User: The target is the lysozyme inhibitor LprI N-terminal domain-containing protein from Lysobacter.

Target sequence: MKPELPFLGTALLCLGLAACSQAESRNATTAADNVVGILQCDDYLAKVNTCIHERVPADRRAALAAEAHQMFATWKEAAADPEHRATLPQACGITLEVAKEDLARYGCTF

Starting nanobody, numbered sequentially along the chain: QVQLQESGGGLVQAGGSLRLSCAASGNISSIYATGWYRQAPGKERELVAGINNDGRTGYADSVKGRFTISRDNAKNTVYLQMNSLKPEDTAVYYCAVSKTPAFIFKTEDSYWGQGTQVTVSS

Advisor: All structures and binding outcomes here are computed rather than measured.

User: What happens with nanobody changes G to T at position 58 and F to W at position 103?

Advisor: G58 in CDR2 grazes target I94 and E97, while F103 in CDR3 rests on A91 and I94. Predicted binding is weaker, so the starting design remains the baseline. The variant cannot be placed reliably, leaving the cause unclear.

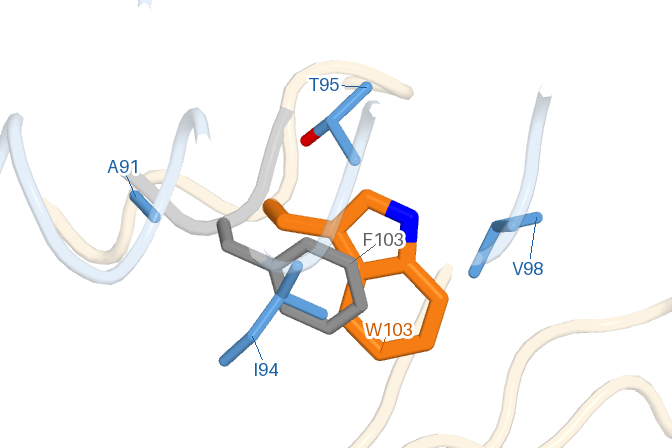
F to W at position 103, old side chain gray and new orange, with target A91, I94, T95 and V98 in blue. Only one of the repeated predictions is pictured each time, with dashes for its possible hydrogen bonds; the description keeps to bonds found in a majority of the models.

User: What about R to I at position 56 with P to Y at position 101?

Advisor: R56 touches target V98 and forms salt bridges with E101 and D102; P101 meets target M71. Predicted affinity decreases. No dependable pose emerges, though losing a positive charge beside acidic residues may contribute.

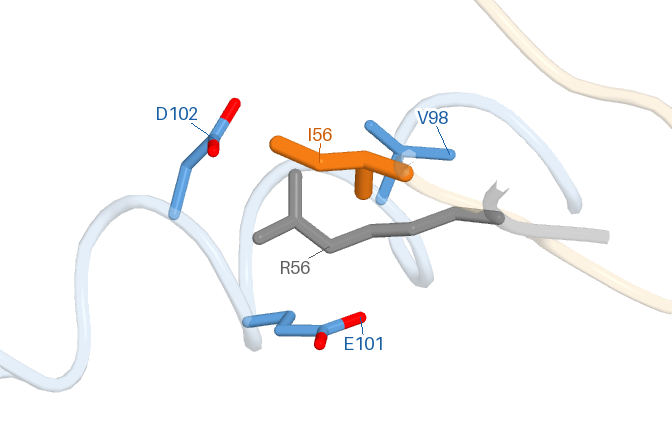
R to I at position 56, with target V98, E101 and D102.

User: And G to E at position 50 with R to G at position 56?

Advisor: G50 brushes target I94, and R56 pairs with E101 and D102. Predicted binding is much weaker. The placement is again uncertain, but removing a cation while adding an acid plausibly suits this acidic surface poorly.

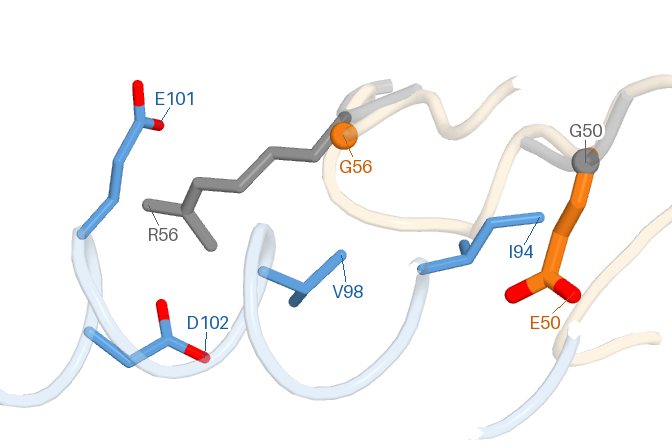
R to G at position 56 and G to E at position 50, overlaid on the earlier pose, with target I94, V98, E101 and D102.

User: How about R to K at position 56 and K to Y at position 106?

Advisor: R56 bridges to target E101 and D102, and K106 to target E77. Predicted affinity increases, making this the baseline. K56 lies against target V98, E101 and D102 without the salt bridges. Y106 contacts target A78 and H84 and hydrogen-bonds to T87. That aromatic contact may help, but this round cannot separate the changes.

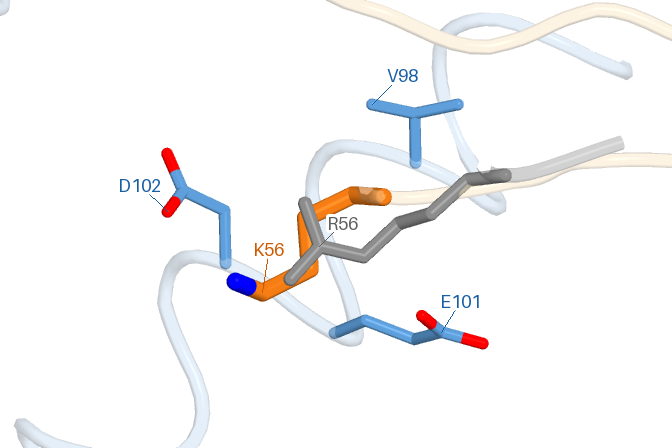
R to K at position 56, with target V98, E101 and D102.

User: What does Y to N at position 106 do alone?

Advisor: Y106 engages target A78, H84 and T87. The change is predicted to weaken binding, so tyrosine stays. N106 retains only H84, suggesting that the small amide cannot span the patch the ring covers.

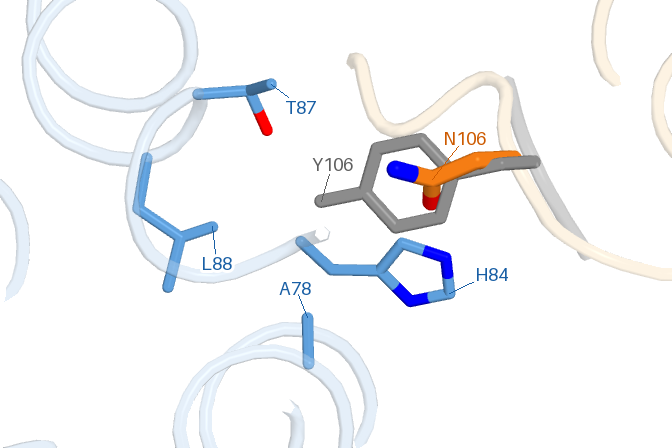
Y to N at position 106, with target A78, H84, T87 and L88.

User: What about A to G at position 102 with I to D at position 104?

Advisor: In CDR3, A102 sits against target M71 and T74, and I104 against T74 and W75. Predicted binding is far stronger, and both changes enter the baseline. The G102 backbone hydrogen-bonds to target W75 and T95, while D104 touches and hydrogen-bonds to target H84. Losing the methyl may let the loop settle closer, with aspartate supplying a polar anchor.

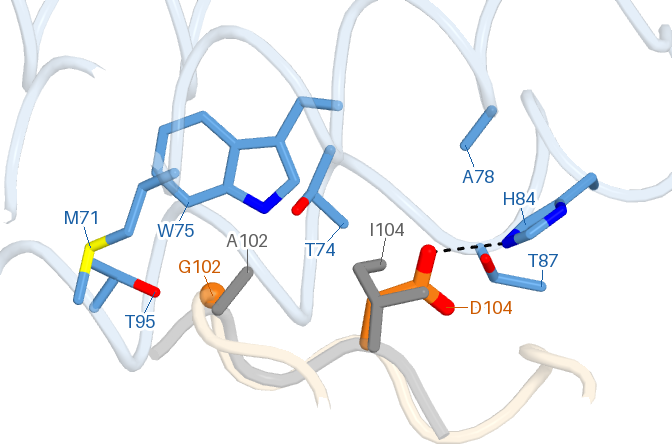
I to D at position 104 and A to G at position 102, with target residues including W75, H84 and T95.

User: And G to I at position 58 with D to H at position 104?

Advisor: G58 skims target I94, E97 and V98; D104 bonds to target H84. Predicted affinity decreases sharply, and neither change is kept. I58 meets target I94, while H104 lies against W75, L88 and A91 instead of H84. The lost hydrogen bond or added bulk could be responsible.

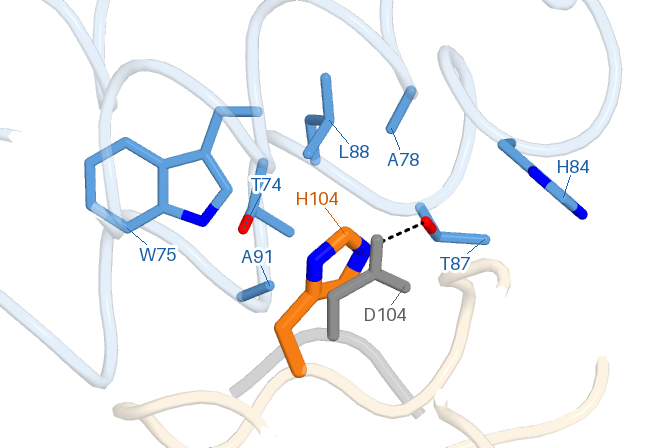
D to H at position 104, with target residues including W75, H84, L88 and A91.

User: What about just D to G at position 104?

Advisor: This removes the side chain bonded to target H84. Predicted binding is greatly reduced, so aspartate stays. G104 only grazes target T74 and W75. As a lone change, it supports the aspartate acting as an anchor.

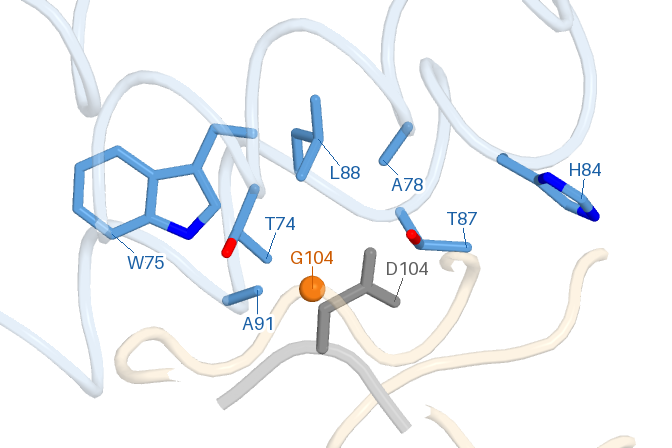
D to G at position 104, with target residues including T74, W75 and H84.

User: How does Y to L at position 59 fare?

Advisor: Y59 in CDR2 has only glancing contact with target I94 and E97. Predicted binding is improved, and L59 joins the baseline. Leucine touches the same residues just as lightly, so the contacts do not explain the gain.

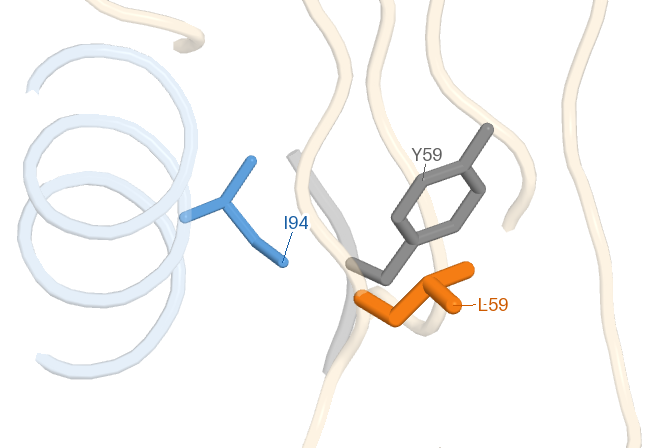
Y to L at position 59, with target I94.

User: What if L to Y at position 59 accompanies D to N at position 104?

Advisor: L59 brushes target I94 and E97, while D104 holds H84. Predicted binding is far weaker, and the baseline stands. Y59 makes a backbone hydrogen bond with target E97, and N104 bonds to the target's T74 backbone instead of H84. Restoring tyrosine probably costs something, but the large drop suggests that a neutral amide also substitutes poorly for the carboxylate.

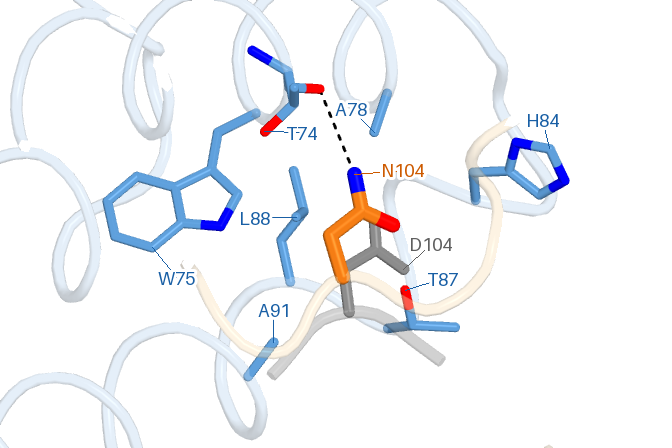
D to N at position 104, with target residues including T74 and H84.

User: And D to R at position 54?

Advisor: D54 in CDR2 sits near the similarly charged target D102. Predicted affinity increases, and R54 is carried forward. It forms salt bridges with target E67 and D102, and binder N52 gains a hydrogen bond to D102. Turning repulsion into attraction is the likely reason.

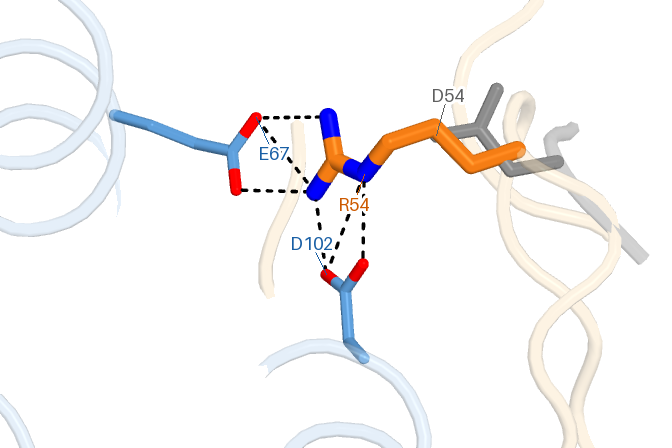
D to R at position 54, with target E67 and D102.

User: What about R to N at position 54 with L to T at position 59?

Advisor: R54 bridges target E67 and D102; L59 skims I94 and E97. Predicted binding is reduced, leaving the baseline in place. N54 scarcely reaches target D102, and T59 keeps leucine's light contacts. The missing salt bridges are a plausible cause, though position 59 may matter too.

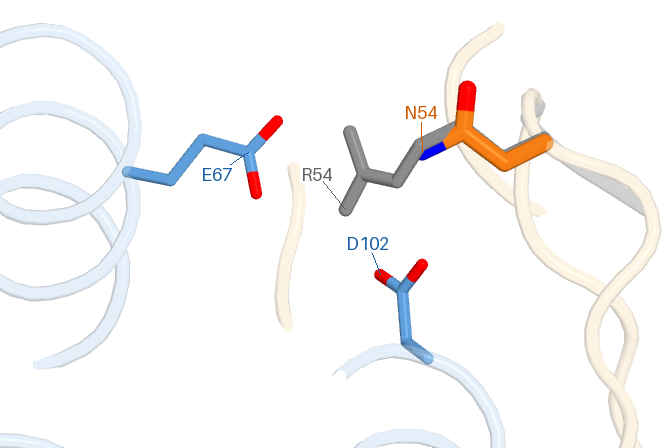
R to N at position 54, with target E67 and D102.

User: And N to H at position 52 with R to G at position 54?

Advisor: N52 touches target V98 and hydrogen-bonds to D102, while R54 pairs with E67 and D102. This round is predicted to weaken binding and is set aside. H52 preserves asparagine's contacts, but G54 has no lasting partner, again pointing to the lost charge.

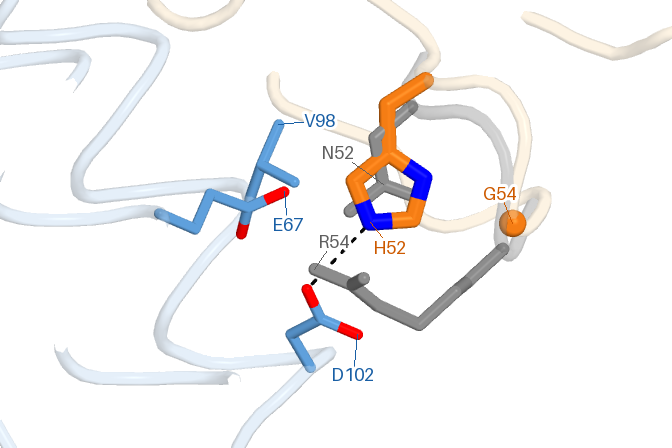
N to H at position 52 and R to G at position 54, with target E67, V98 and D102.

User: How about N to I at position 52 with G to T at position 102?

Advisor: N52 contacts target V98 and D102; the G102 backbone bonds to target W75 and T95. Predicted affinity decreases, so neither is adopted. I52 keeps only V98, while T102 touches target T74 and bonds to W75 but not T95. Either lost hydrogen bond could matter.

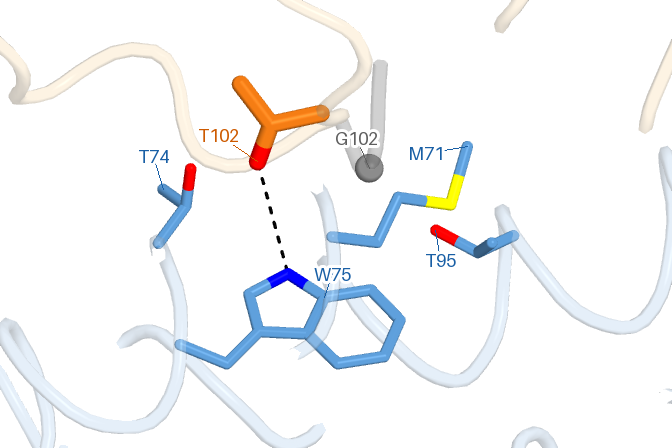
G to T at position 102, with target M71, T74, W75 and T95.

User: What about G to V at position 50 with T to F at position 57?

Advisor: G50 grazes target I94 and V98, and T57 hydrogen-bonds to target E101 through backbone and side chain. Predicted binding is weaker, and the baseline holds. V50 rests on I94 and F57 on E101, but this packing probably fails to repay the lost bonds.

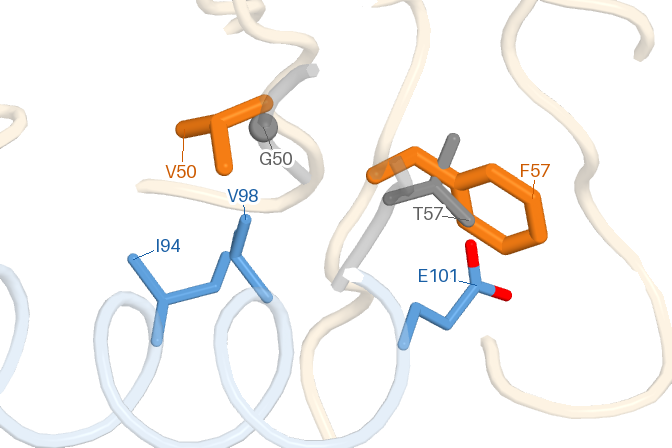
T to F at position 57 and G to V at position 50, with target I94, V98 and E101.

User: And G to W at position 58 with Y to S at position 106?

Advisor: G58 brushes target I94, E97 and V98; Y106 covers target H84 and T87. Predicted affinity decreases steeply, and both are dropped. W58 meets I94 and bonds to E97, while S106 makes a backbone bond with H84 but loses T87. Binder L47 also loses target Q90, so tryptophan's bulk may shift the fit while serine covers too little.

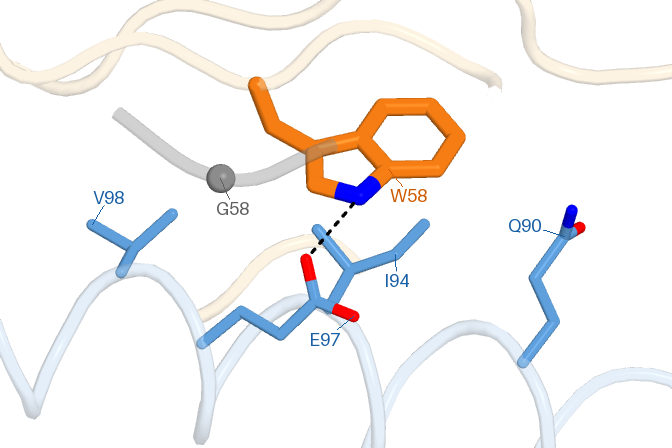
G to W at position 58, with target Q90, I94, E97 and V98.

User: What about Y to I at position 106 with T to I at position 107?

Advisor: Y106 lies on target H84 and T87, and T107 just reaches T74. Predicted binding is much reduced, so the baseline remains. I106 keeps both partners and I107 presses against T74, leaving no clear explanation in the contacts.

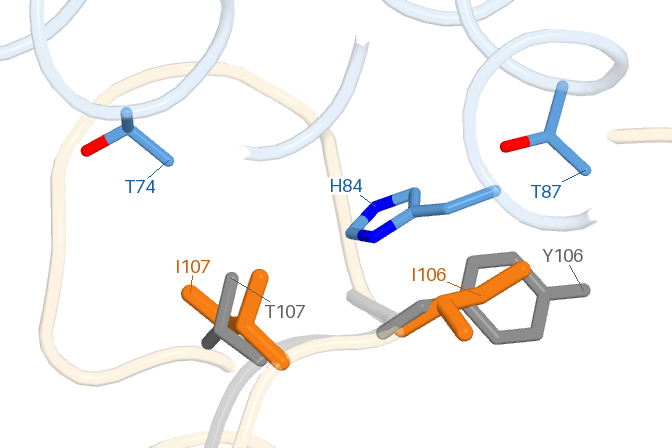
Y to I at position 106 and T to I at position 107, with target T74, H84 and T87.

User: And Y to P at position 32?

Advisor: Y32 in CDR1 touches and hydrogen-bonds to target E67. Predicted binding is essentially unchanged, and the baseline keeps tyrosine. P32 makes no persistent contact, suggesting that this interaction is dispensable.

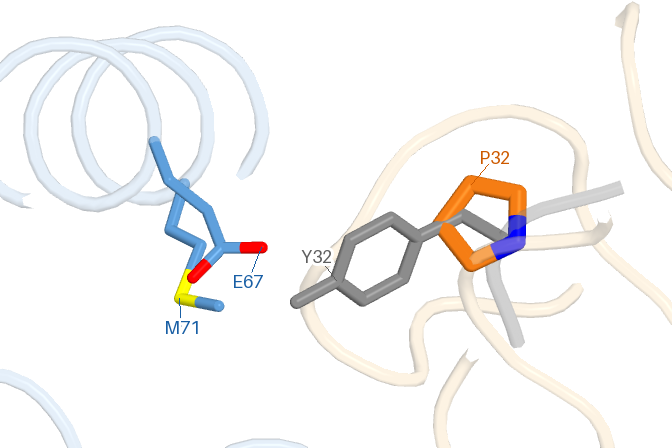
Y to P at position 32, with target E67 and M71.

User: Which design comes out best?

Advisor: The baseline carrying R54, K56, L59, G102, D104 and Y106 has a confidently modelled interface and far stronger predicted binding than the start.

Its sequence is: QVQLQESGGGLVQAGGSLRLSCAASGNISSIYATGWYRQAPGKERELVAGINNRGKTGLADSVKGRFTISRDNAKNTVYLQMNSLKPEDTAVYYCAVSKTPGFDFYTEDSYWGQGTQVTVSS

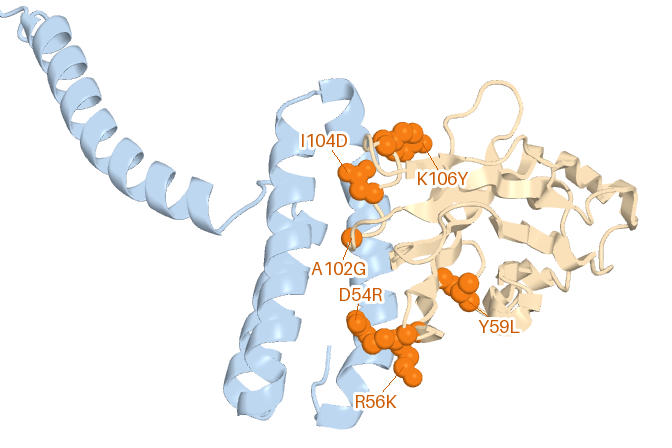
The final complex, target pale blue and binder pale orange, with side chains that differ from the start as orange spheres.

User: What does this target want from a binder?

Advisor: In CDR3, the predictions favor aspartate at 104 against target H84, tyrosine at 106 across H84 and T87, and probably glycine at 102 for backbone bonds to W75 and T95. Binder F103 and framework L47 cover the hydrophobic patch around target I94.

In CDR2, they favor positive side chains at 54 and 56 facing target E67, E101 and D102, alongside hydrogen bonds from binder N52 and T57. Leucine at 59 helps for unclear reasons.

They argue against replacing binder D104 or Y106 or removing those positive charges. Enlarging binder G50 or G58 also looks unfavorable, though that evidence comes only from paired changes.